Nanobody variants against adenylate kinase isoenzyme 6 homolog

The target was adenylate kinase isoenzyme 6 homolog from Diptera: MSQPNILITGTPGVGKSYLCEKLSKKHDFNWIDCSKIAKDMDFVEEYDAEYNCPILDEDKLMDYLEPVMAKGGNIVEYHGCDFFPERWFHGVFVVTCSNTILYDRLKARNYDEKKLKSNIECEIFGTVLGEARDSYKADIIFQLNGETRADAEKSLDMIENWYSIWKLRK

The starting nanobody, numbered sequentially along its chain, was: QVQLVESGGGMVQPGGSLRLSCAASGFTLRNYKMSWVRRAPGKGPEWVSTITRSRGKTNYADSVKGRFTISRDNAKNTLYLQMNSLKPEDTALYYCAARNDFVFPVHWGQGTQVTVSS

In silico complex, binder last:
């Protein structure tokens, strides 16, 4: 496997897509946007009328991705992390963001008040970061700051450095 | 109406046990990733435990691992948290949450107070 698989995860709005776009273009990674795939392939188990949104069929998503992940060289973007097989990933990067900045970003995405409040509370409790820490070995988990342009550049540098080291150890 | 109602909180001595319940109504609990979180005075908000939809995989914060057990009864539409070997540091308002991994909306409960003191 000449390129690793990495997961870029975190609450919606923390800046995952920016990192995935930059890295995929620079290193020719296959960018896997799980939210887009789930919509495009209709991987839906049920519909939640309260939030006016679908419920993800995790098994269908995982079955679809399994042969792609076996090839390596993938950047997986998703706001969840704990249902993926641990063996898929060589690095897991959790992007976090302050409540104030996250609020402004989600508001700009036209999240209604209910969705906006619920996502902010989830970030406040550190839910995604905690789930990642218990789902993957500690030595492949990295916390990134997604608050500013400077933070995004530092995060790219950190991932680039990690990738350079990973290539040497193969 | 969608609702999560926590119960089972109370006062308990260090080393004691409590079992929290979270009853869901207005939606099917099995379709959601379920979590317990807590908010303690003098400590920041903290994720405690999650149980996934698929295969019921459980995750725990290091601070509670080995002492707390998350579970659910899909037939009763109820989530549980068994808390053993309780410490004063576990004193907090405990909330359950139902999380949709497709678009990340969360249903929150109102919380139940757990107080661990002599």
């Amino acid at each position: 496997m000449s390129q690793p698989n990495i997961l870029i995860t975190g609450t919606p709005g923390v800046g995952k897509s920016y990192l995935c776009e930059k890295l995929s273009k620079k290193h020719d990674f296959n960018w896997i946007d799980c939210s887009k795939i789930a919509k495009d392939m209709d991987f839906v188990e049920e519909y939640d009328a309260e939030y006016n949104c679908p419920i993800l069929d995790e098994d269908k998503l995982m079955d679809y991705l399994e042969p792609v992940m076996a090839k390596g060289g993938n950047i997986v973007e998703y706001h969840g992390c704990d249902f993926f097989p641990e063996r898929w990933f060589h690095g897991v990067f959790v992007v976090t963001c302050s409540n104030t900045i996250l609020y402004d970003r989600l508001k700009a995405r036209n999240y209604d008040e209910k969705k906006l409040k619920s996502n902010i509370e989830c970030e406040i409790f550190g839910t995604v970061l905690g789930e990642a820490r218990d789902s993957y070995k500690a030595d492949i988990i990295f916390q990134l700051n997604g608050e500013t342009r400077a933070d995004a550049e530092k995060s790219l540098d950190m991932i680039e450095n990690w990738y350079s080291i990973w290539k040497l150890r193969k | 109406q969608v609702q999560l109602v926590e119960s089972g909180g109370g006062m308990v001595q260090p080393g004691g046990s409590l079992r929290l319940s979270c009853a869901a109504s207005g939606f099917t609990l099995r379709n959601y990733k379920m979590s317990w979180v807590r908010r303690a005075p003098g400590k920041g908000p903290e994720w405690v435990s999650t149980i996934t939809r698929s295969r019921g995989k459980t995750n725990y914060a290091d601070s509670v691992k080995g002492r707390f057990t998350i579970s659910r009864d899909n037939a009763k539409n109820t989530l549980y948290l068994q808390m053993n070997s309780l410490k004063p540091e576990d004193t907090a308002l405990y909330y359950c949450a139902a999380r949709n991994d497709f678009v990340f909306p969360v249903h929150w409960g109102q919380g139940t107070q757990v107080t661990v003191s002599s």

All structures and outcomes described here were computed, and none was confirmed by experiment.

The first candidate was N59Y/F102L. Binder Asn59 in CDR2 had hydrogen-bonded to target Asp82 and Ser135, while Phe102 in CDR3 had rested against target Ala38, Pro54, Ile55 and Leu56. Predicted affinity fell sharply from that of the start. The nanobody could not be placed reliably on the target. Tyrosine may have crowded a polar site, or leucine may have underfilled a hydrophobic one.

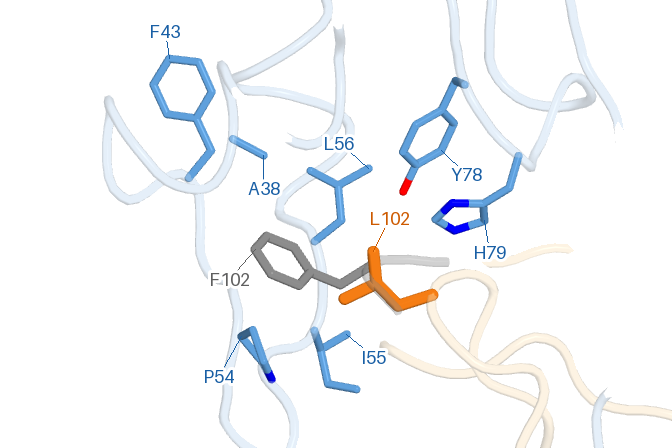
F102L, with the old side chain in gray, the new one in orange, and target residues including Ala38, Pro54, Ile55 and Leu56 in blue. Dashes in these pictures mark polar contacts in a single prediction; only those that persist from model to model count as bonds in the text.

R99E/F102I changed two CDR3 residues of the start: Arg99, which had formed a salt bridge with target Glu131, and Phe102 on its hydrophobic patch. Predicted binding was much weaker, and no dependable structure emerged. A glutamate facing target Glu131 would be expected to repel it, although the loss of the aromatic ring could also have contributed.

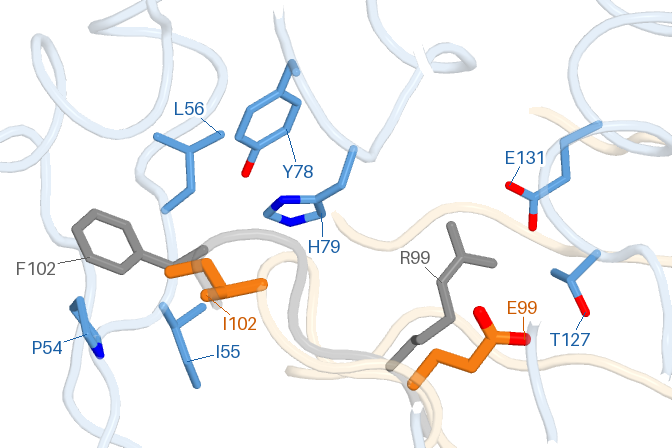
R99E/F102I near target Pro54, Ile55, Leu56 and Glu131.

In CDR2, R53N/S54G replaced an arginine that had paired with target Glu45, lain against Ile55 and hydrogen-bonded to the Leu56 backbone, along with a serine that had only grazed target Glu58 and Asp59. Predicted affinity was about unchanged, and the start was retained. Both new residues made little contact. Binder Arg55 now met target Asp59, and binder Asn59 gained a hydrogen bond to target Asp134, which may have offset the losses.

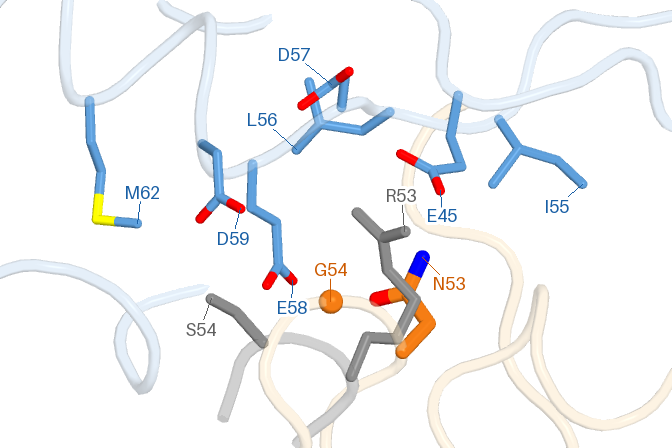
R53N/S54G with target Glu45, Ile55, Leu56, Glu58 and Asp59.

K57H/N100S came next. Lys57 in CDR2 had hydrogen-bonded to target Ser135 and the Asp82 backbone, and Asn100 in CDR3 to the backbone of target Pro54. The pair was computed to be strongly unfavorable. The binding geometry was uncertain, but both replacements are shorter and may have failed to reach those partners.

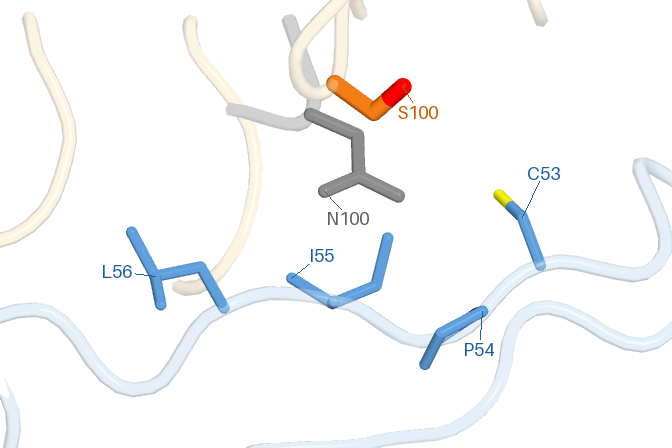
N100S beside target Cys53, Pro54, Ile55 and Leu56.

K33A/V103T altered Lys33 in CDR1, the salt-bridge partner of target Asp82, and Val103 in CDR3, which had touched target Cys53. Predicted affinity fell far below that of the start, with no trustworthy placement of the binder. Alanine cannot pair with an acid, and threonine brings a hydroxyl to a nonpolar contact, so either edit could have been costly.

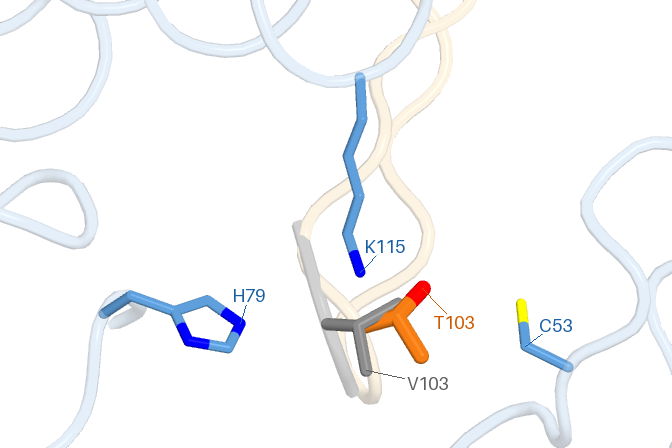
V103T near target Cys53, His79 and Lys115.

F102Y/V106I lay within CDR3, where Phe102 had covered target Ala38 and Pro54 through Leu56, and the Val106 backbone had hydrogen-bonded to target Tyr51. Predicted binding was much stronger, and this became the best design so far. Binder Tyr102 kept target Ala38, Pro54 and Leu56 and exchanged Ile55 for Val44. Binder Ile106 lay against target Ser118 and Cys122, its backbone now bonded to Ser118. The change of partners suggested that the loop had settled into a better position, though neither edit could be credited alone.

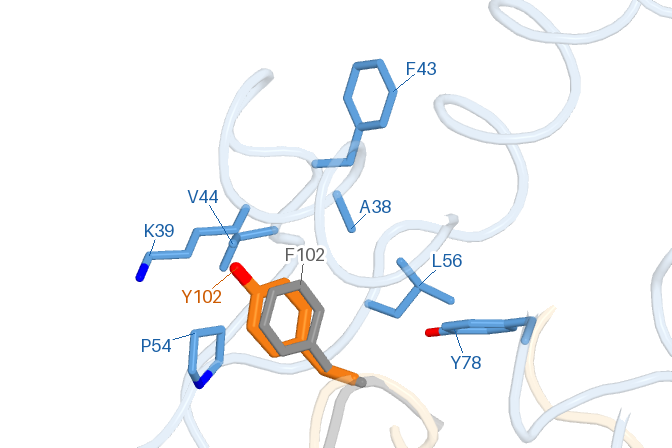
F102Y among target Ala38, Val44, Pro54 and Leu56.

On that background, P105E/I106V replaced CDR3 Pro105, which had only brushed target Ser118 and Asn119, and returned Ile106, seated on target Ser118 and Cys122, to valine. Predicted affinity rose greatly, so the best design so far now carried F102Y/P105E. Binder Glu105 lay against target Tyr51 and hydrogen-bonded to it, and Thr28 and Asn31 in CDR1 gained hydrogen bonds to target Asp48. Binder Val106 kept the contacts isoleucine had made, so the gain plausibly came from engaging both the Tyr51 and Ser118 regions of the target.

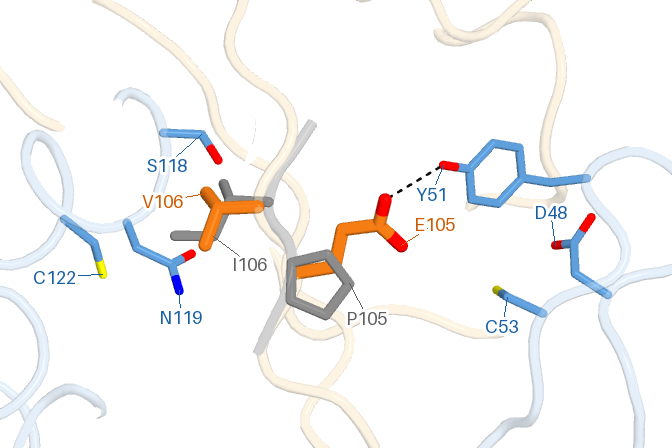
P105E/I106V with target Asp48, Tyr51, Ser118 and Cys122.

T28I/S54G changed CDR1 Thr28, whose backbone had bonded to target Asp48, and CDR2 Ser54, which by then hydrogen-bonded to target Glu58. Predicted binding matched that of the best design so far closely, and the edits were not kept. Binder Ile28 preserved the backbone bond and added contact with target Asp48, Ala49 and Glu50. That may have balanced the loss of the serine's bond and of one between binder Asn31 and target Glu46.

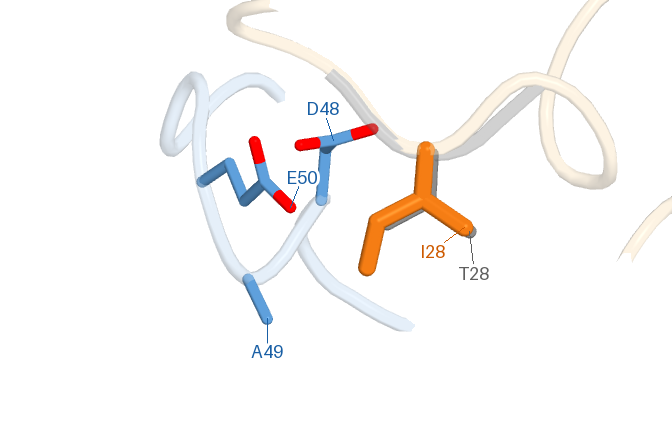
T28I beside target Asp48, Ala49 and Glu50.

The next candidate was D101H/V106I. Asp101 in CDR3 had bonded through its backbone to target Tyr78 and His79, with its charge near the target's acidic Glu58 and Asp82. Binder Val106 had rested on target Ser118 and Cys122. The combination was computed to be unfavorable. Both positions kept their backbone bonds, and His101 added a hydrogen bond and packing with target His79. However, binder Arg53 lost its bond to target Leu56, and binder Phe104 left target Cys122. The added bulk may have displaced neighboring contacts.

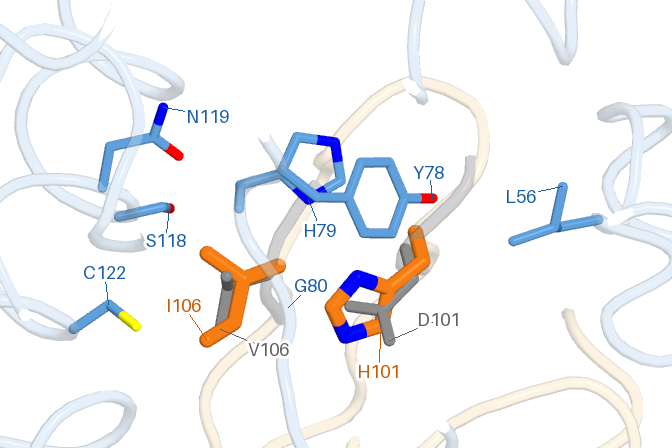
D101H/V106I near target Tyr78, His79, Ser118 and Cys122.

S35E/D101P edited the same aspartate, with its backbone bonds to target Tyr78 and His79, together with CDR1 Ser35, which had lain just within reach of target Thr127 and Glu131. Predicted binding was far weaker, and the complex could not be modelled with confidence. Proline lacks an amide hydrogen and restricts the backbone, so it may have disrupted those bonds. The new glutamate may also have been repelled by target Glu131.

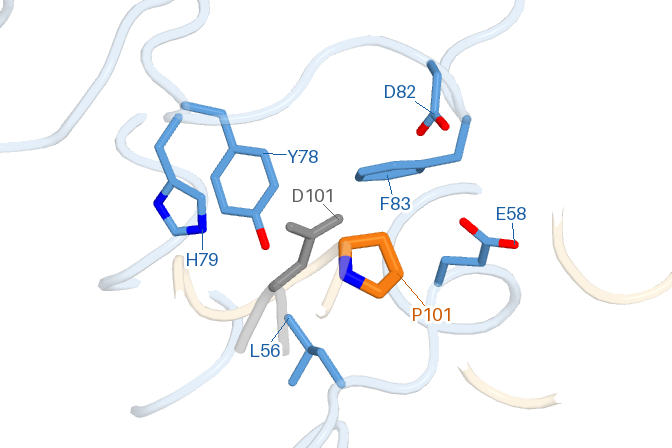
D101P with target Glu58, Tyr78, His79 and Asp82.

In Y102F/E105L, binder Tyr102 had contacted target Ala38, Val44, Pro54 and Leu56, and binder Glu105 had bonded to target Tyr51. Predicted affinity held roughly steady, leaving the best design so far in place. Phe102 covered the same patch plus target Lys39. Leu105 still lay against target Tyr51, which gained contacts from binder Phe27, Tyr32 and His107, while CDR1 lost hydrogen bonds to target Asp48. Neither the tyrosine hydroxyl nor the glutamate charge therefore seemed essential.

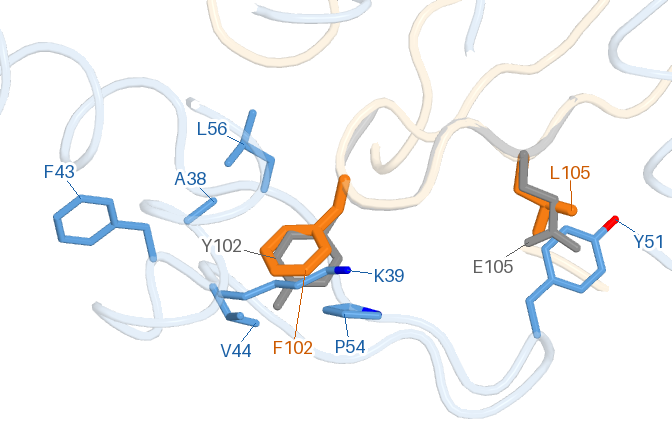
Y102F/E105L with target Ala38, Lys39, Val44, Tyr51, Pro54 and Leu56.

Y102M/V106M put methionine at two CDR3 positions, one that had faced the target's Ala38 and Leu56 patch and one that had faced its Ser118 and Cys122. The pair was computed to be about neutral and was not carried forward. Both methionines reproduced the earlier contacts, and binder Val103 reached target Pro54. In this background, a long, flexible hydrophobic chain could apparently stand in for the ring.

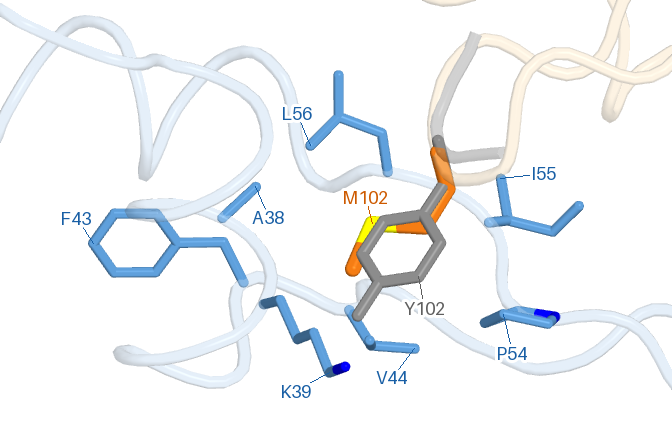
Y102M among target Ala38, Val44, Pro54 and Leu56.

R53F/F104H replaced binder Arg53, with its links to target Glu45, Ile55 and Leu56, and CDR3 Phe104, which had nestled among target Thr11, Pro12, His79, Asn119 and Cys122. Predicted affinity fell. Phe53 touched target Ile55 and Glu58 but made no polar bonds. His104 hydrogen-bonded to target His79 and Tyr111, yet packed only against Pro12 and His79. Since Arg53 had been replaced earlier without net cost, poorer packing at binder position 104 seemed the likelier cause, though it was not isolated.

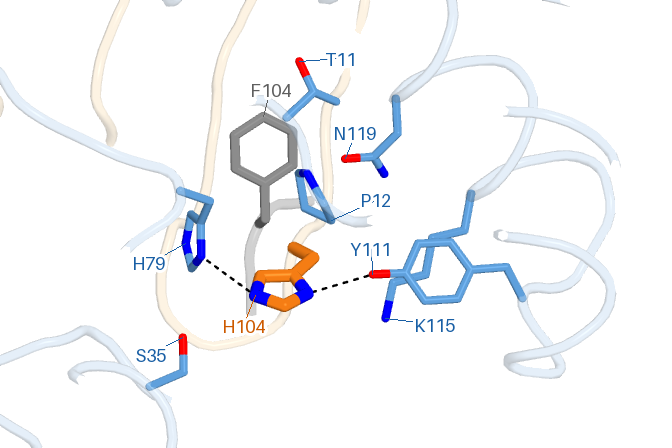
F104H near target Thr11, Pro12, His79, Tyr111 and Asn119.

T28V/D101T changed two binder residues that had bonded through their backbones, Thr28 to target Asp48 and Asp101 to target Tyr78 and His79. There was little change in predicted binding, and neither edit was adopted. The backbone bonds survived, suggesting that they mattered more than the side chains. Threonine removed a negative charge from acidic surroundings, and binder Lys33 gained a salt bridge to target Glu131, but binder Asn31 lost its bond to target Glu46. The contacts did not clearly explain why the better charge match brought no gain.

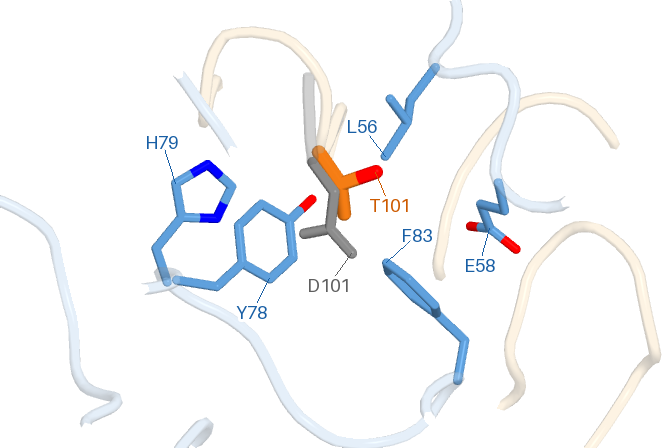
D101T beside target Glu58, Tyr78 and His79.

N100L/F104L placed leucine at CDR3 Asn100, which had bonded to the target's Pro54 backbone, and at Phe104, which had filled the site around target Pro12 and His79. A large fall in predicted affinity followed, with no reliable arrangement of the two proteins. Leucine offers neither asparagine's hydrogen-bonding amide nor phenylalanine's broad, flat face, and either loss may have unsettled the loop.

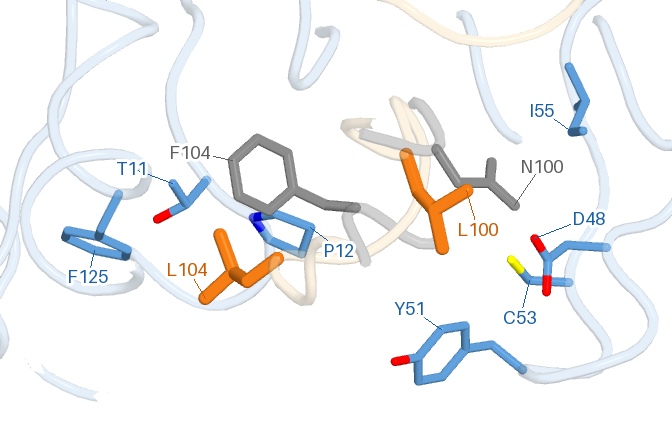
N100L/F104L with target Thr11, Pro12, Cys53 and Ile55.

N59R/N100Y replaced two binder asparagines, Asn59, by then hydrogen-bonded to the side chain and backbone of target Asp134, and Asn100, bonded to target Pro54. Predicted binding was weaker. Arg59 bonded to target Ser135 and the backbones of Asp82 and Asp134, while Tyr100 kept the bond to target Pro54 and packed against it and Cys53. Elsewhere, binder Arg39 lost its salt bridge to target Glu121, and binder Asn31 and Thr52 lost contacts with target Glu46 and Asp82, respectively. Accommodating the larger side chains may have loosened the wider interface.

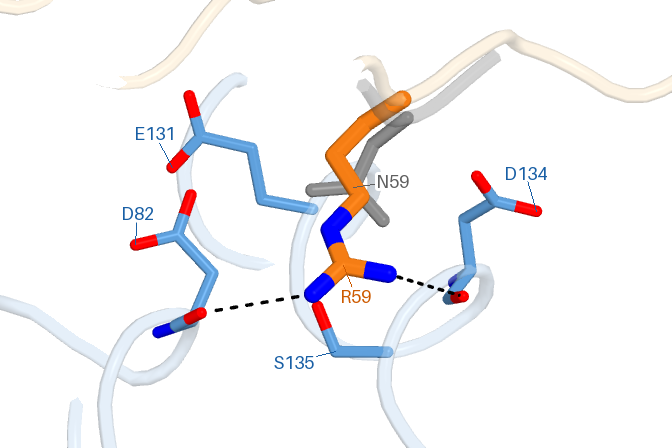
N59R near target Asp82, Glu131, Asp134 and Ser135.

The best design overall carried F102Y/P105E, and its predicted binding was much stronger than that of the start, with a confidently modelled interface. Its sequence was: QVQLVESGGGMVQPGGSLRLSCAASGFTLRNYKMSWVRRAPGKGPEWVSTITRSRGKTNYADSVKGRFTISRDNAKNTLYLQMNSLKPEDTALYYCAARNDYVFEVHWGQGTQVTVSS

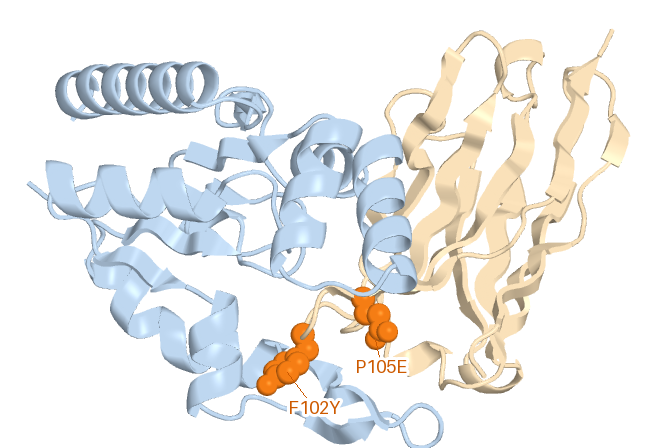
The whole final complex, with the target in pale blue, the binder in pale orange and the F102Y/P105E side chains as orange spheres.

Taken together, the predictions favored a CDR3 that packed closely against several target patches. Binder position 102 suited a large, mostly hydrophobic side chain against target Ala38, Val44, Pro54 and Leu56, with tyrosine, phenylalanine and methionine all serving. Position 104 fared best as phenylalanine, and position 100 as asparagine. Position 105 suited glutamate or leucine, both of which reached target Tyr51 where proline had not. Binder positions 28, 101 and 106 supplied backbone hydrogen bonds and tolerated some side-chain variation. Because the edits came in pairs, these preferences remained inferences.

Around that core, the predictions favored keeping binder Lys33 and Arg99 opposite target Asp82 and Glu131, and the polar Lys57 and Asn59 near target Asp82 and Asp134. The binder's hydrophobic framework residues Val37, Pro45, Trp47, Tyr95 and Trp108 gathered around target Phe125, although they were never varied. The changes to avoid, judging by the candidates with weaker predicted binding, were new acids near target Glu131, leucine or isoleucine at binder position 102, proline or histidine at 101, and bulky replacements that gained local contacts while others were lost across the interface.